Scientist: The target is a chemotaxis protein from Phenylobacterium.

Target sequence: MRMAQVAALAPPVLAALAAETEHAGGLCARLEELVSRLTTNAQGEVRELALSEAQTLDVLTQHLDSLTSFMRGLSDQLTHARNVDTDALLAQVPLGDLASRLRAVLHDATLIPPPPDAESGDLDLF

Starting minibinder: MSKPERVEKTGEYLLKKYKEAAEEGDEEKADRYLSSFIATFAQAVMAGDVDAIIRLLKAFIKFIQQ

Colleague: Every structure and outcome here comes from computer prediction, not from an assay.

Scientist: The first step edits the binder: A to G at position 42, I to T at 61 and I to P at 64. The old residues touch target E20, L74 and A109, and A10, respectively. What is your verdict?

Colleague: Very unfavourable; predicted binding collapses, leaving no reliable complex. Glycine and proline may destabilize their helices, while threonine offers less hydrophobic surface.

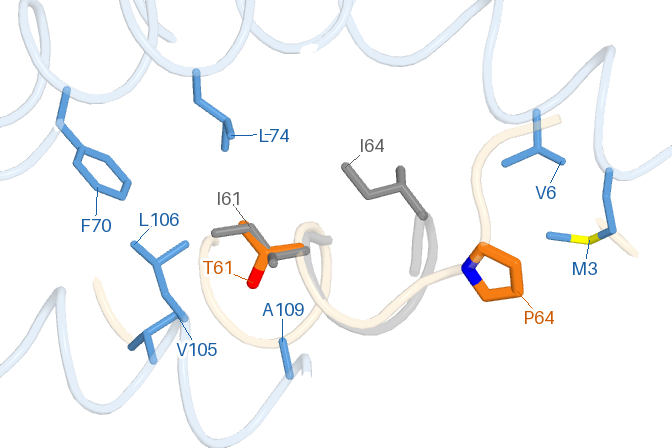
I to T at 61 and I to P at 64, overlaid on the earlier pose near target V6, L74 and A109, with old side chains gray, new ones orange and target residues blue. These views use one predicted model apiece and draw its polar contacts as dashes; the text counts only contacts that most of the models share.

Scientist: Is E to P at position 23, which has no stable target contact, beneficial?

Colleague: No, it is predicted to be detrimental. Proline grazes target M1, and binder K58 loses its salt bridge to target D108. Distortion of helix 1 may be responsible.

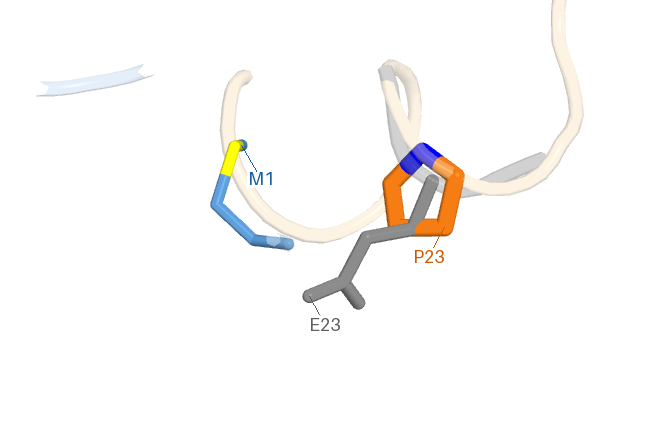
E to P at 23, near target M1.

Scientist: Take F to Y at position 37, F to H at 41 and K to T at 62. F37 brushes target L17, F41 covers L17, E20, T21 and M71, and K62 meets A109 and I112. The impact?

Colleague: Strongly negative, most likely; the modelled placement becomes uncertain. Polar histidine may suit F41's largely hydrophobic site poorly, though no edit is isolated.

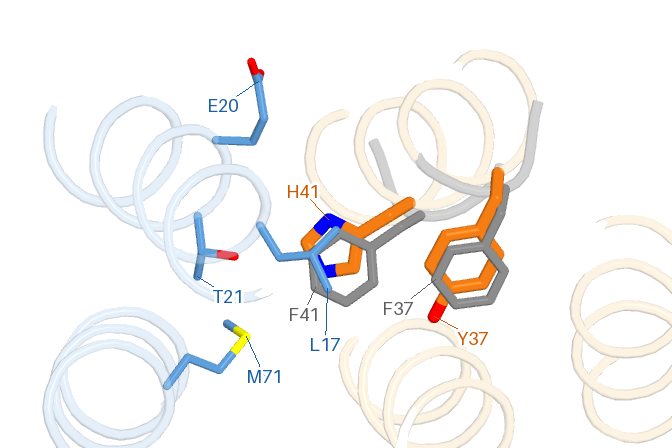
F to H at 41 and F to Y at 37, near target L17 and M71.

Scientist: How would you judge V to A at position 50, I to L at 53 and F to V at 60? The originals contact target H63, L67, and the A10, V13, L14 patch, respectively.

Colleague: Predicted binding falls sharply, with no dependable arrangement. The smaller residues probably leave gaps.

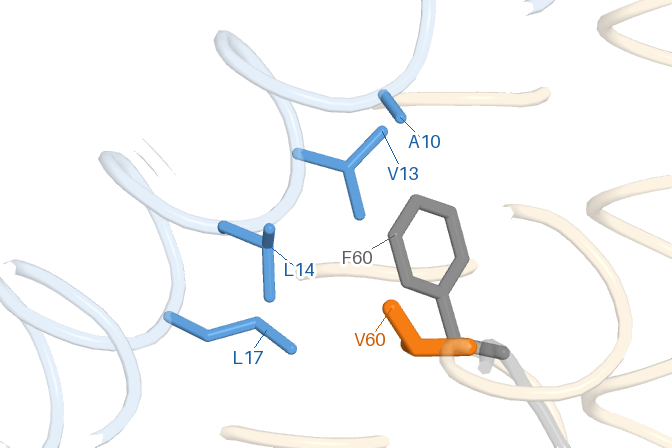
F to V at 60, near target A10, V13 and L14.

Scientist: Do K to E at position 19, K to E at 29 and I to L at 54 help? K19 skims target M3, K29 has no lasting contact, and I54 meets L98 and R101.

Colleague: Yes, they are predicted to be beneficial, and all three enter the working design. E19 forms a salt bridge with target R2, L54 additionally reaches L102, and E29 stays unengaged. Charge pairing or fuller packing could explain it.

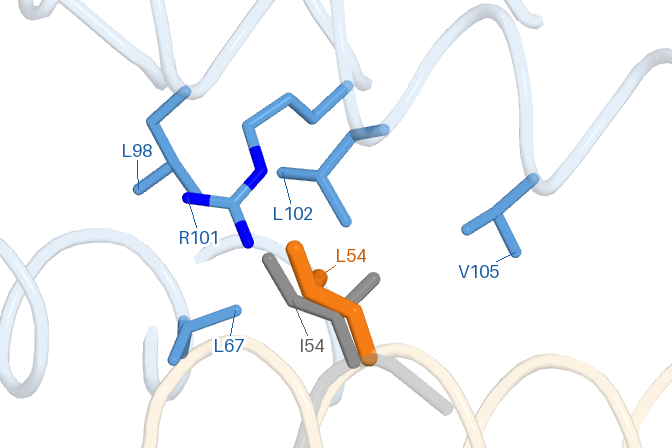
I to L at 54, near target L98, R101 and L102.

Scientist: What is the effect of F to M at position 41, L to A at 54 and L to M at 57? Besides the contacts described for F41 and L54, L57 rests on target F70 and M71.

Colleague: Severely negative in the prediction, with no credible docking. Losing a ring and shortening L54 plausibly strips away too much packing.

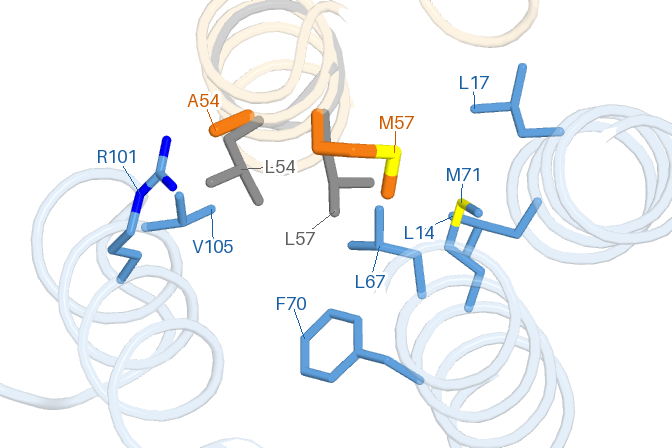
L to M at 57 and L to A at 54, overlaid on the earlier pose near target F70, M71 and R101.

Scientist: Your verdict on Y to L at position 18, A to N at 42 and V to Y at 45? These currently touch target L9, E20 and T21, respectively.

Colleague: Very unfavourable; predicted binding drops and the orientation is unresolved. Tyrosine may crowd the space valine occupied.

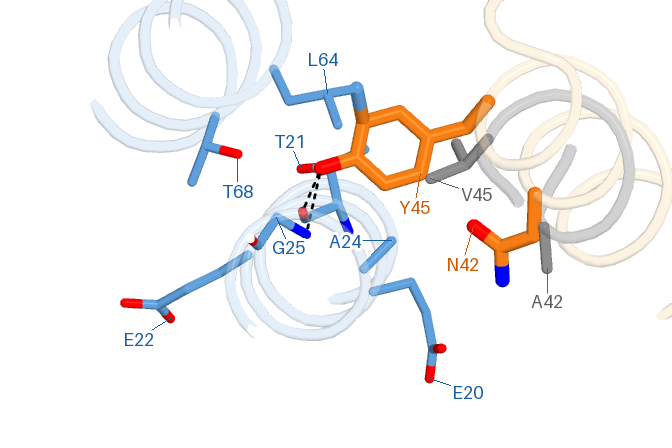
V to Y at 45 and A to N at 42, near target E20 and T21.

Scientist: Are A to Q at position 42, L to M at 57 and K to R at 58 useful? A42 touches target E20, L57 touches F70 and M71, and K58 lies against V105 while pairing with D108.

Colleague: No, they are expected to weaken binding. Those contacts survive and M57 adds target L67, but binder I38 loses target L17. Helix 2 may sit less snugly.

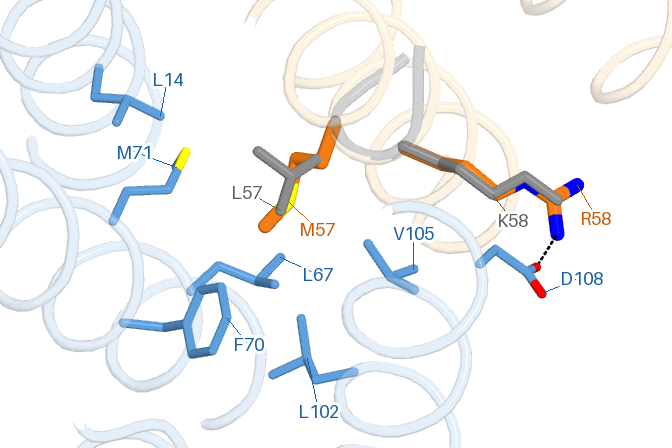
L to M at 57 and K to R at 58, near target F70, M71 and D108.

Scientist: Consider Y to I at position 18, F to V at 37 and V to T at 50, now beside target L9, L17 and H63, respectively. What is the impact?

Colleague: Strongly negative, most likely; no trustworthy complex is predicted. Removing two aromatic rings might loosen the binder's own packing as well as the interface.

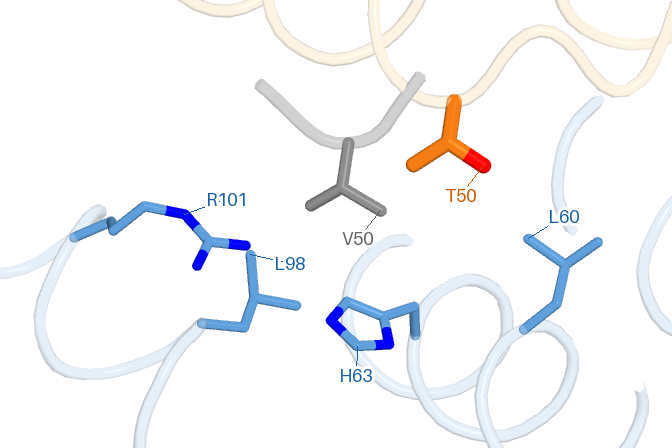
V to T at 50, near target H63 and L98.

Scientist: And your verdict on I to L at position 61, which touches target L74, A109 and L111?

Colleague: Favourable; predicted binding goes up, and leucine joins the working design. It keeps only target L74, so added contacts cannot explain the gain. Leucine's shape or greater helix preference might.

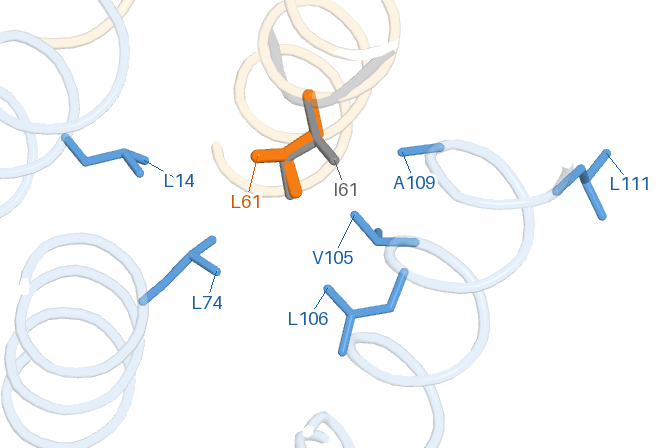
I to L at 61, near target L74, A109 and L111.

Scientist: Is there benefit in Y to P at position 18, L to F at 61 and F to Q at 63? Y18 touches target L9, L61 touches L74, and F63 grazes R2, V6 and L9.

Colleague: No, the prediction is worse. P18 and Q63 meet target V6, and F61 spreads across F70, L74, V105 and L106, but binder L57 loses target M71. The ring may displace its neighbours, or proline may bend helix 1.

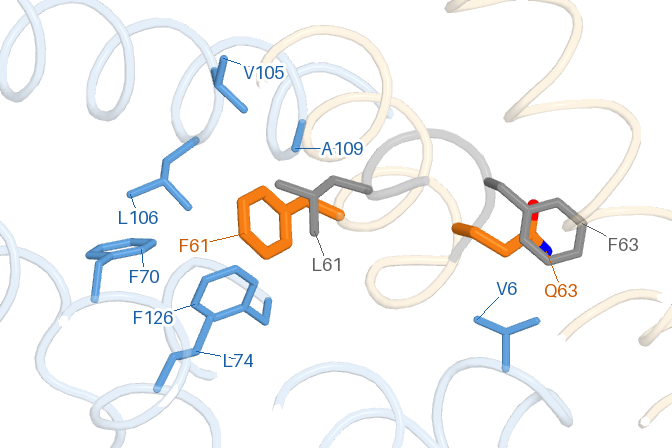
L to F at 61 and F to Q at 63, near target V6, F70 and L74.

Scientist: What about L to Y at position 54, L to V at 61 and K to L at 62? They contact target L98, R101 and L102, then L74, then A109.

Colleague: Heavily negative in the model, without a settled binding position. Tyrosine may be too bulky and valine too short.

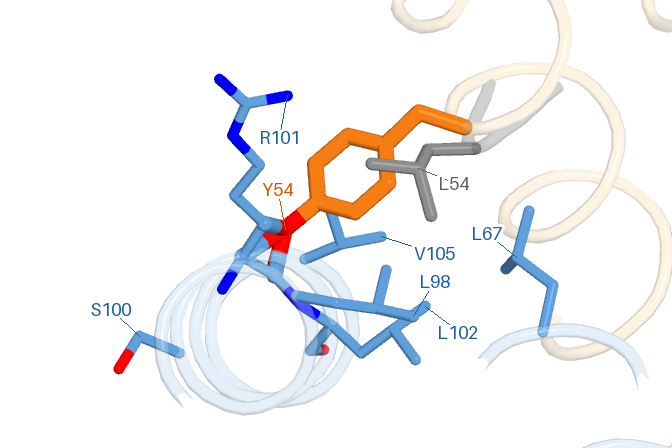
L to Y at 54, near target L98, R101 and L102.

Scientist: How do you rate I to L at position 53, L to M at 54 and K to R at 58? I53 meets target L67, L54 the L98 patch, and K58 both V105 and D108.

Colleague: Unfavourable; predicted binding goes down. All three keep their partners, so the contacts leave this unexplained.

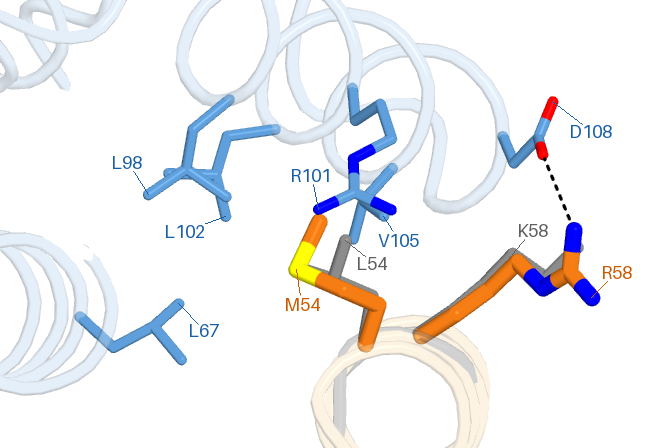
L to M at 54 and K to R at 58, near target L102 and D108.

Scientist: Do V to A at position 50, K to E at 62 and Q to S at 66 help? V50 touches target H63, K62 touches A109, and Q66 brushes R2 and M3.

Colleague: No, they are predicted to be highly detrimental. S66 hydrogen-bonds to target R2 and E62 keeps A109, but A50 loses H63 and binder I53 loses target L67. Alanine may underfill its site.

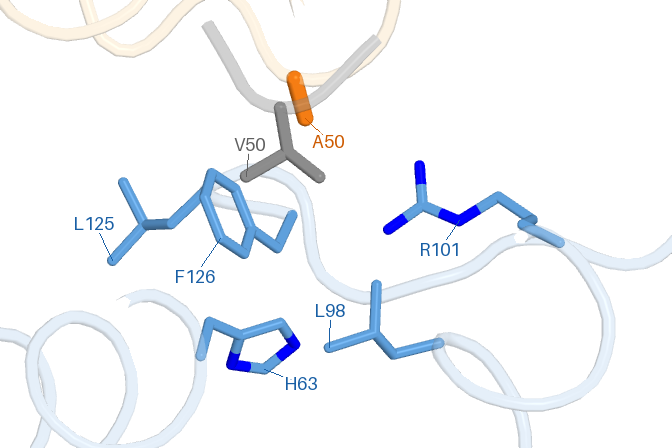
V to A at 50, near target H63 and R101.

Scientist: What is the impact of V to A at position 7, which has no regular target partner?

Colleague: Negligible, most likely, so valine stays. Alanine makes no contact either. Binder I53 again loses target L67, suggesting that this loss alone costs little.

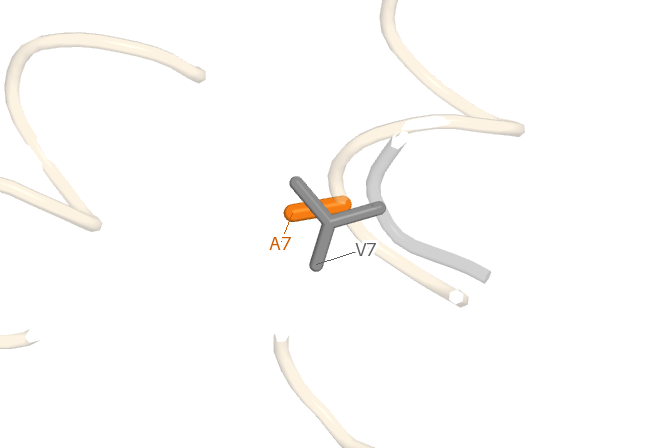
V to A at 7, with no target residue close enough to draw.

Scientist: Your verdict on F to P at position 41, which covers target L17, E20, T21 and M71?

Colleague: Very unfavourable; predicted binding plunges and no convincing complex remains. Proline removes the ring and probably disrupts helix 2.

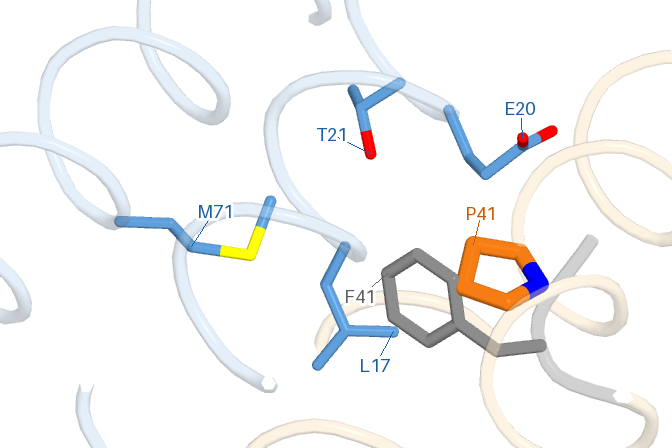
F to P at 41, near target L17, E20, T21 and M71.

Scientist: Are E to D at position 23, K to A at 58 and Q to N at 65 beneficial? E23 is unengaged, K58 contacts target V105 and D108, and Q65 skims A109, T110 and L111.

Colleague: No, they are predicted to be inconsequential and are not kept. D23 grazes target M1, A58 retains V105 without the salt bridge, and N65 hydrogen-bonds to T110 and the A109 backbone. Either the bridge is dispensable or these bonds compensate.

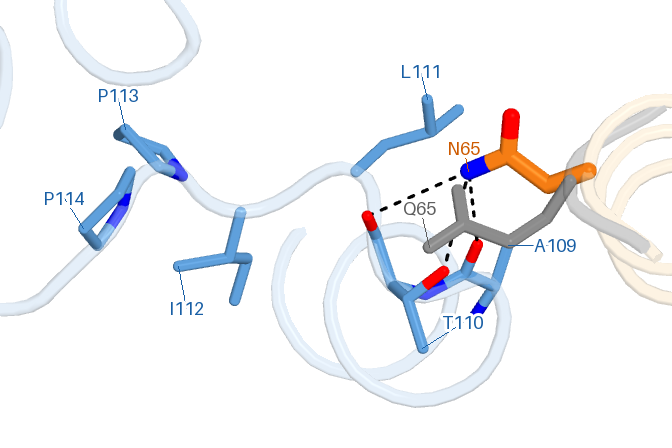
Q to N at 65, near target A109 and T110.

Scientist: What is the effect of E to S at position 19, F to S at 41 and V to L at 50? E19 now has no consistent partner, F41 covers the target's L17 patch, and V50 touches H63.

Colleague: Strongly negative, most likely. S19 brushes target M1 and L50 adds L67 and R101, but S41 merely grazes L17. Binder L34, I38 and I53 also lose contacts, suggesting the ring supports the surrounding interface.

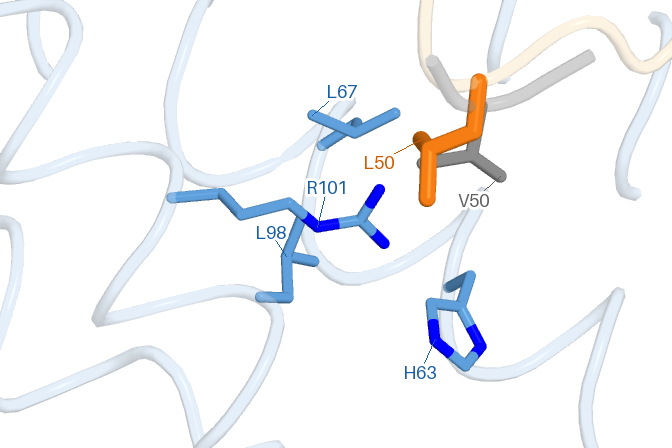
V to L at 50, near target H63, L67 and R101.

Scientist: Which design is best overall?

Colleague: The one carrying E19, E29, L54 and L61, predicted to bind far better than the start: MSKPERVEKTGEYLLKKYEEAAEEGDEEEADRYLSSFIATFAQAVMAGDVDAILRLLKAFLKFIQQ

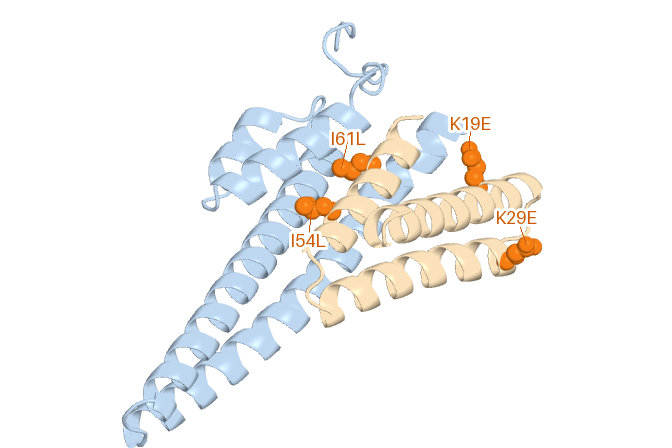
The final complex, with target pale blue, binder pale orange and changed side chains as orange spheres.

Scientist: What does this target want from a binder?

Colleague: The predictions favor hydrophobic packing from binder helices 2 and 3. Keep phenylalanine at 41 against target L17 and M71, and at 60 against A10, V13 and L14. Leucine suits 54 by target L102, 57 by F70 and M71, and 61 by L74, though only at 61 is its benefit isolated. Compact A42, V45 and V50 fit against target E20, T21 and H63. Binder D51 and K58 pair with target R101 and D108, although the latter bridge may be optional.

The predictions argue against prolines within these helices and against shrinking the main hydrophobic side chains or making them polar. Extra contacts from bulkier residues do not guarantee better predicted binding.